# Nanobody variants against the small subunit of exodeoxyribonuclease 7

The surface this nanobody covered was mostly helical, with a patch of alanine, leucine and valine among acidic side chains and a loop along one edge. It belonged to the exodeoxyribonuclease 7 small subunit from Pseudomonadota. All structures and outcomes here were computed, so they are plausible predictions that no measurement has confirmed.

Target sequence: MSPSKAKTAPAQANLPDDQAPPASFEAAVAELEALVDVMDSQNMGLDQLLTDYKRGAFLVKYCRDRLNQVRQEVTEIELGLNKPVAEGEQ

Starting nanobody: EVQVVESGGGLVQPGGSLRLSCAASGFSLGGIGVILGWYRQAPGNQHERVAIIYSAGITNYPDSVKGRFTISRDNAKNTGYLQMNSLKSEDTAVYYCATTRRRPGEPARGYWGQGTQVTVSS

Modelled complex:
Amino acid sequence: MSPSKAKTAPAQANLPDDQAPPASFEAAVAELEALVDVMDSQNMGLDQLLTDYKRGAFLVKYCRDRLNQVRQEVTEIELGLNKPVAEGEQ
Amino acid sequence: EVQVVESGGGLVQPGGSLRLSCAASGFSLGGIGVILGWYRQAPGNQHERVAIIYSAGITNYPDSVKGRFTISRDNAKNTGYLQMNSLKSEDTAVYYCATTRRRPGEPARGYWGQGTQVTVSS
């Protein structure tokens, strides 16, 4: 959930509903793969396919952002930026 | 064995309501990554998706049923639902529930029920 209020347009009369984030990276990957199977259905109209595409795009972005965050955290550990925290727990 | 079975179809007058059920077995409808959808097919037409609920609980509907149909699921009963209100003759069709899930290490798979007939006629 993002509490930011300064960057979002106040009203978007014809835009789709906001996307809900997945519970975890694993959940995002699982949903994305299931969604691809749903989208392979030849029984969907264009509007429904676009709706599924928007959900998929959100999930892809979520996954990429999580991977980038992990890369940044690994880089910080390798540089030794927080040595006391790295030793502090089980 | 993974399967889904629809029930709750029948004959109803225009303006009436029905609730369809989708009983799942062999897996949890509330499981990780599970997507549930309701589809319908009238004779001579292609399947039309009338409702979807994504794994995070977000729902979507085409304009033809938006505001009249509601998809939900009850994890305790392992059952999905389609509440259909203000039914019209053009809603007459065979209704199918379909679920798609991804388990770690396995490809995503779709499962369809056998269908339940809904007839809206005066």

Numbering is sequential along each chain and follows no antibody scheme. Each step was made on, and compared with, the incumbent, meaning the best design up to that point.

## Step 1: I58N

I58N, in CDR2, was predicted to improve binding and was kept. Ile58 had rested against Gln19 and Ala20 in the target's loop, while asparagine retained only Ala20. A polar side chain may have suited this edge better than a hydrophobic one.

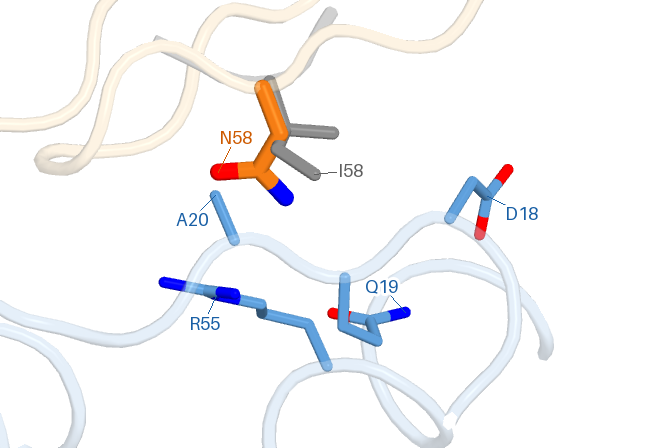
I58N, with the old side chain gray, the new one orange, and target Asp18, Gln19, Ala20 and Arg55 blue. Here and below, any dashes link polar atoms that lie close in one sampled model; the description keeps to bonds found in a majority of the models.

## Step 2: R102K

R102K, in CDR3, gave a better predicted binder and was carried forward. Both side chains lay against target Glu33 and formed a salt bridge with it, so the contacts did not explain the gain.

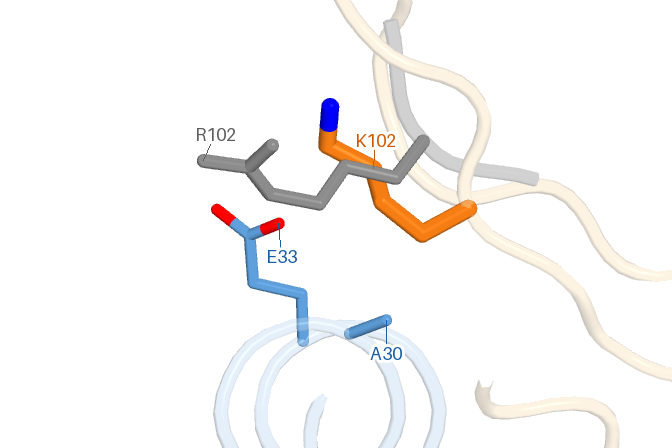
R102K beside target Ala30 and Glu33.

## Step 3: I35L

I35L, in CDR1, left predicted binding about the same, and the incumbent stayed. The binder's Ile35 touched target Glu31, Ala34, Leu35 and Val38. Leucine kept all but Val38, and its similar size and hydrophobicity probably sufficed.

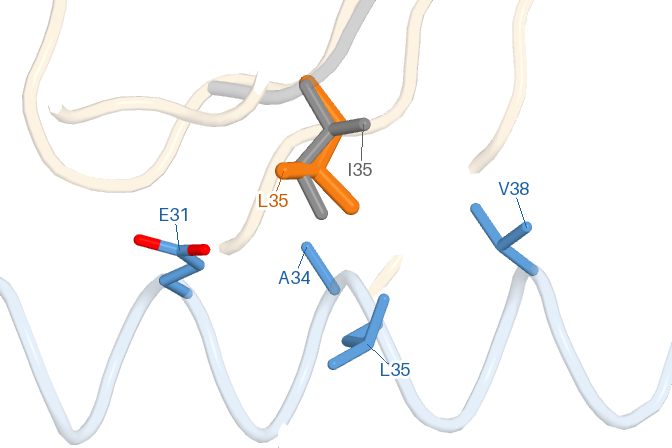
I35L with target Glu31, Ala34, Leu35 and Val38.

## Step 4: G33S/Y54N/S55R/K102G

G33S/Y54N/S55R/K102G was predicted to bind far worse and was dropped. In the incumbent, Tyr54 had met target Leu35, Asp52 and Arg55, Ser55 had touched target Glu31, and Lys102 had paired with target Glu33. Gly33 had only grazed the helix. The variant could not be placed reliably, and this step alone could not apportion blame.

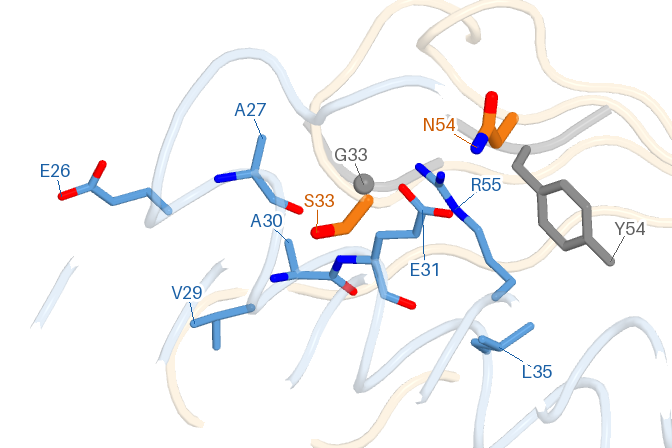
Y54N and G33S near target Ala27, Ala30, Glu31, Leu35 and Arg55.

## Step 5: A108N

A108N, in CDR3, was a poorer predicted binder and was not kept. Alanine had brushed target Glu33, Ala34 and Asp37, whereas asparagine pressed against Asp37. Partly burying an amide without gaining a hydrogen bond may have cost more than the contact returned.

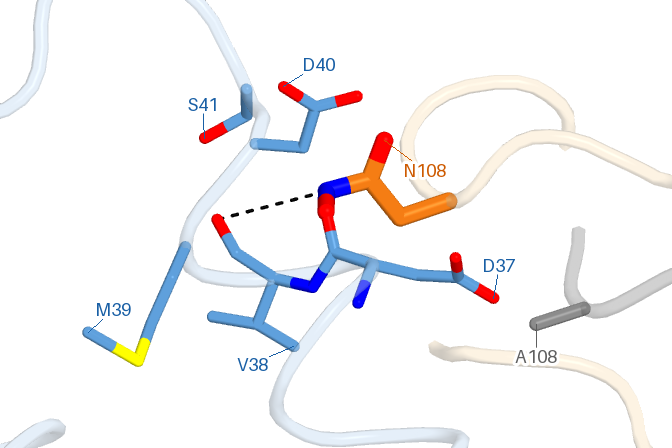
A108N near target Asp37, Val38 and Ser41.

## Step 6: I35G

I35G was predicted to impair binding severely, so Ile35 remained. Glycine removed the side chain that had covered target Ala34, Leu35 and Val38, and no dependable complex emerged. Given that leucine was tolerated, this patch seemed to need hydrophobic bulk.

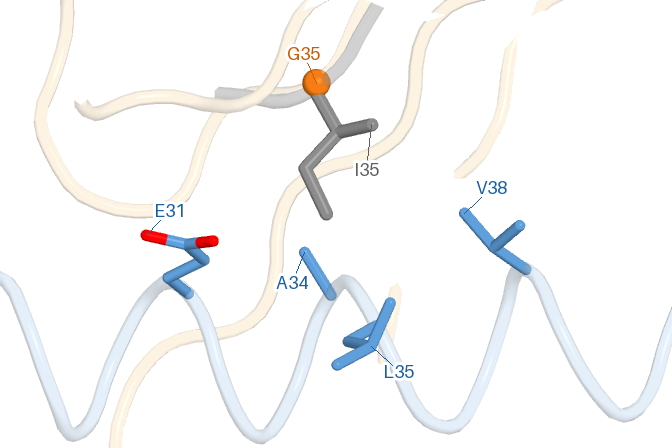
I35G with target Glu31, Ala34, Leu35 and Val38.

## Step 7: Y54N

Y54N alone, in CDR2, made a far poorer predicted binder and was discarded. Tyrosine had lain against target Leu35 and Arg55 and hydrogen-bonded to Asp52. The variant's placement was uncertain, but asparagine was probably too short to do both jobs.

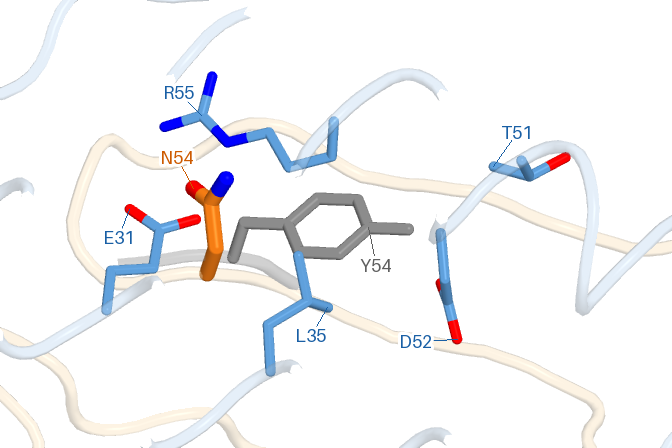
Y54N among target Leu35, Asp52 and Arg55.

## Step 8: A56L

A56L, also in CDR2, was predicted to bind much worse and was rejected. The methyl group of Ala56 had sat against Ala20 in the target's loop. Leucine may have crowded that spot, though no trustworthy structure was available to show it.

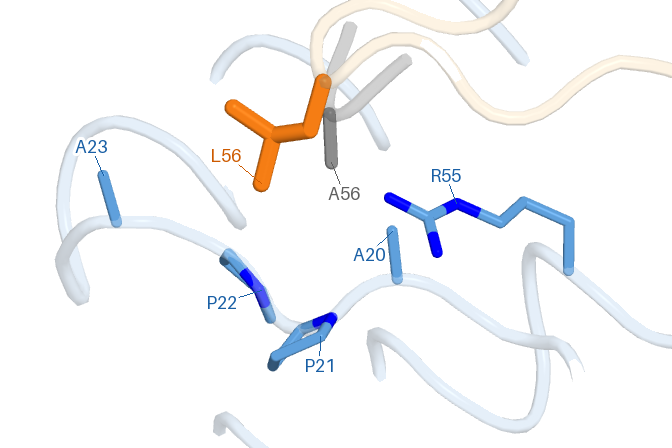
A56L near target Ala20, Pro21, Pro22 and Arg55.

## Step 9: G33L/R101V/A108R/G110N

G33L/R101V/A108R/G110N was predicted to impair binding greatly, and the incumbent stood. In CDR3, Arg108 gained a salt bridge to target Asp37 and a hydrogen bond to the backbone of target Glu33. Asn110 hydrogen-bonded to that same aspartate, as the glycine backbone had.

However, the binder's Leu33 and Val101 made no lasting contact, its Ile32 lost target Glu26 and Ala27, and its Thr100 lost target Asp37. The local gains apparently came with a poorer fit along the rest of the helix.

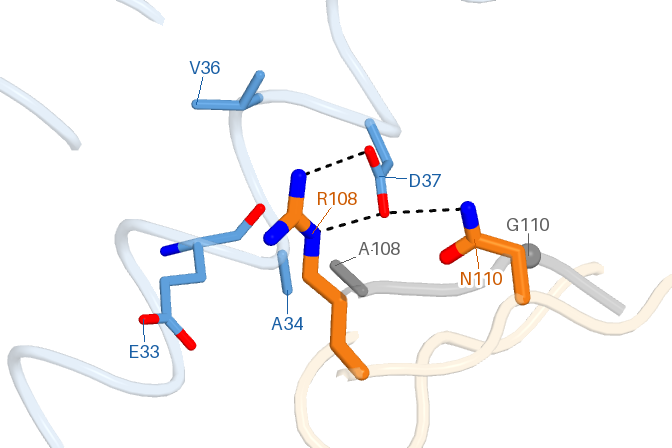
A108R and G110N beside target Glu33, Ala34 and Asp37.

## Step 10: G33V/S55K/T100L/A108Y

G33V/S55K/T100L/A108Y was a much poorer predicted binder and was set aside. Thr100, in CDR3, had fitted against target Ala34, Asp37 and Val38, with the binder's Gly33, Ser55 and Ala108 along the same helix. Every replacement added bulk, so crowding was plausible, but the variant had no convincing modelled position.

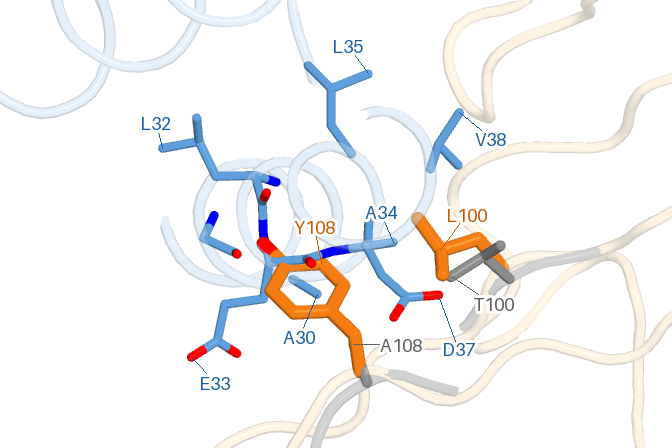
T100L and A108Y along target Glu33, Ala34, Asp37 and Val38.

## Step 11: I35N/A56I/T100I/A108K

I35N/A56I/T100I/A108K was predicted to bind far worse and went no further. It put a polar group where Ile35 had covered the target's hydrophobic patch, and enlarged the residues facing target Ala20, Ala34 and Asp37. No reliable complex resulted, though steps 6 and 8 made binder positions 35 and 56 reasonable suspects.

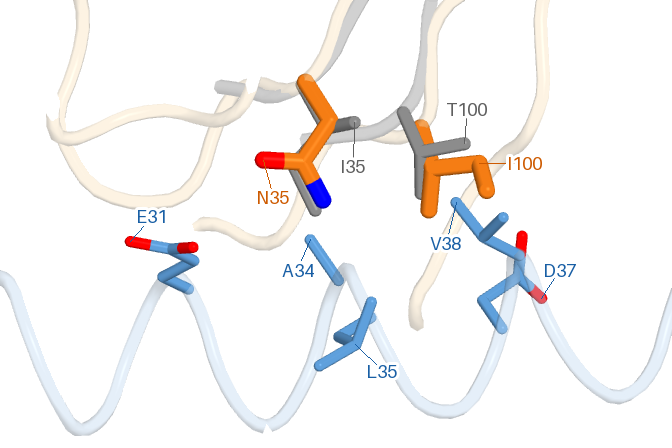
I35N and T100I with target Ala34, Leu35, Asp37 and Val38.

## Step 12: Y54E

Y54E was predicted to impair binding sharply, so tyrosine stayed. Glutamate removed the ring that had met target Leu35 and Arg55, and the binding geometry became uncertain. Repulsion from target Asp52 may have contributed, but neutral asparagine had also fared badly, pointing to the loss of tyrosine itself.

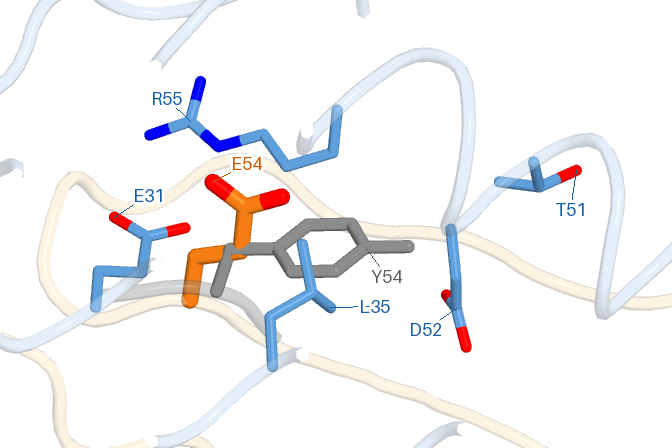
Y54E among target Leu35, Asp52 and Arg55.

## Step 13: I32F/G33L/Y54Q/N58D

I32F/G33L/Y54Q/N58D gave a far poorer predicted binder and was dropped. Ile32, in CDR1, had touched target Glu26, Ala27 and Ala30, and Asn58 had touched target Ala20. Losing Tyr54 could have been enough, but without a credible structure the other replacements could not be judged.

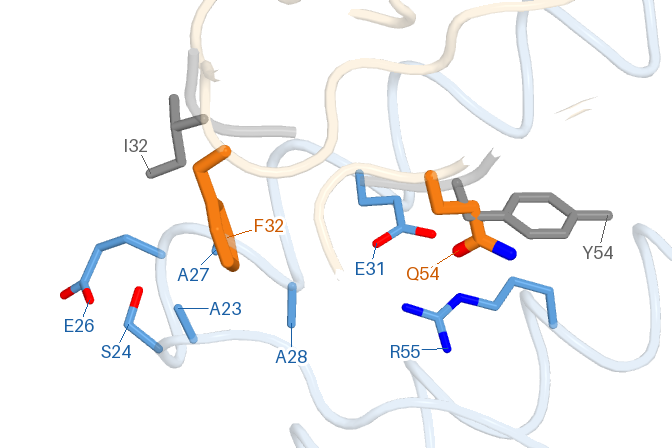
I32F and Y54Q near target Glu26, Ala27, Glu31 and Arg55.

## Step 14: S55G

S55G, in CDR2, was predicted to bind better and became the incumbent. Serine had leaned on target Glu31, while glycine hydrogen-bonded to it through the backbone. The binder's Asn58 also gained a hydrogen bond to the backbone of target Asp18. Glycine's small size and flexibility may have let CDR2 settle closer.

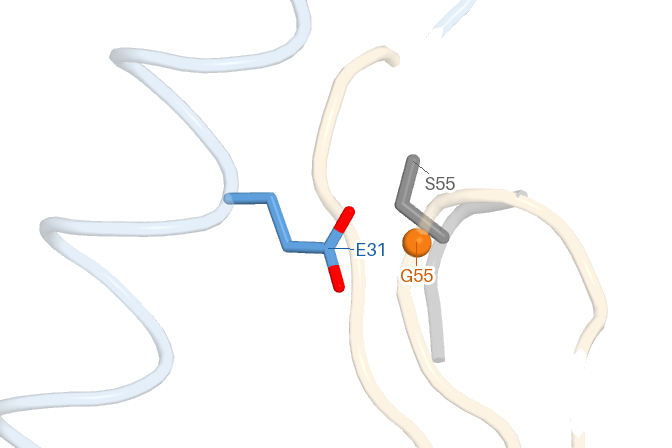
S55G beside target Glu31.

## Step 15: Y54D

Y54D was predicted to bind much worse and was not adopted. The variant found no well-defined position on the target. Like asparagine and glutamate, aspartate presumably could not reproduce tyrosine's packing against target Leu35 and Arg55 together with its hydrogen bond to Asp52.

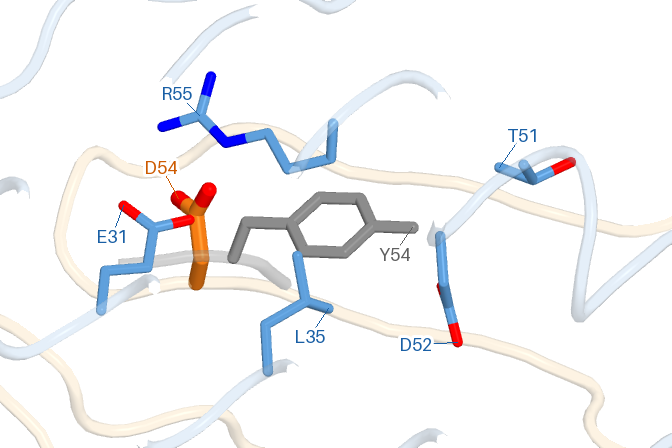
Y54D among target Leu35, Asp52 and Arg55.

## Step 16: R101F/K102R/A108V/G110R

R101F/K102R/A108V/G110R, all in CDR3, was predicted to improve binding and was kept. Gly110 had offered only a backbone hydrogen bond to target Asp37. Arg110 formed a salt bridge with that residue and hydrogen-bonded to target Ser41 and the backbone of target Asp37 and Val38.

Val108 touched target Glu33 as well as Asp37, which alanine had already reached. Arg102 reversed step 2 but preserved the salt bridge to target Glu33. Phe101 just brushed target Ala34, whereas Arg101 had lacked a stable contact. The Arg110 network was an appealing explanation, but no variant isolated it.

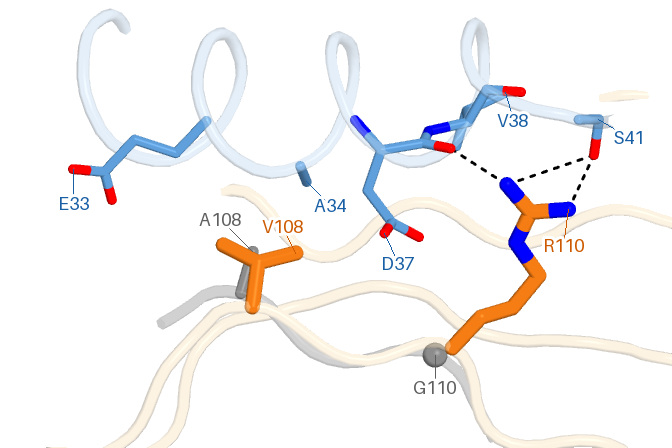
G110R and A108V with target Glu33, Asp37, Val38 and Ser41.

## The final design and what the target wants

The best design came from step 16. It carried S55G/I58N/R101F/A108V/G110R, had a confidently modelled interface, and was predicted to bind far better than the start.

Final nanobody: EVQVVESGGGLVQPGGSLRLSCAASGFSLGGIGVILGWYRQAPGNQHERVAIIYGAGNTNYPDSVKGRFTISRDNAKNTGYLQMNSLKSEDTAVYYCATTFRRPGEPVRRYWGQGTQVTVSS

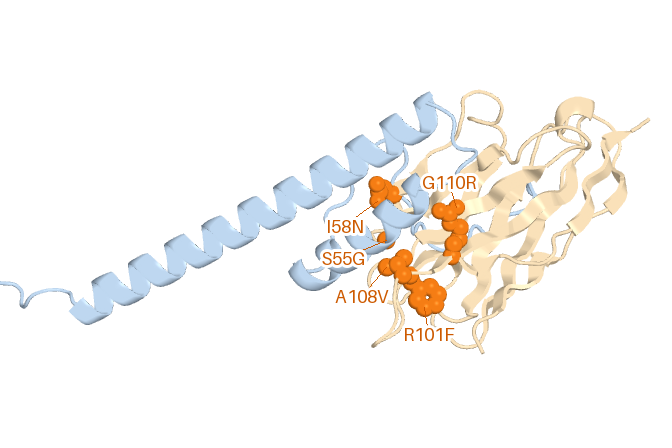
The final complex, with the target pale blue, the binder pale orange, and side chains that differ from the start as orange spheres.

The predictions favored a large aliphatic residue at binder position 35, over target Ala34, Leu35 and Val38, and tyrosine at 54, spanning target Leu35, Asp52 and Arg55. The binder's Ile32, Asn60 and Thr100 added packing, and its framework Arg49 paired with target Asp52, though none was varied alone.

Around that core, they favored glycine at binder position 55, alanine at 56 and asparagine at 58. The best CDR3 set positive side chains at 102 and 110 against target Glu33 and Asp37, with valine at 108 touching both. They disfavored replacing Tyr54 with smaller polar residues, removing the side chain at 35, leucine at 56, asparagine at 108, and enlarging positions 33, 55, 100 and 108 together.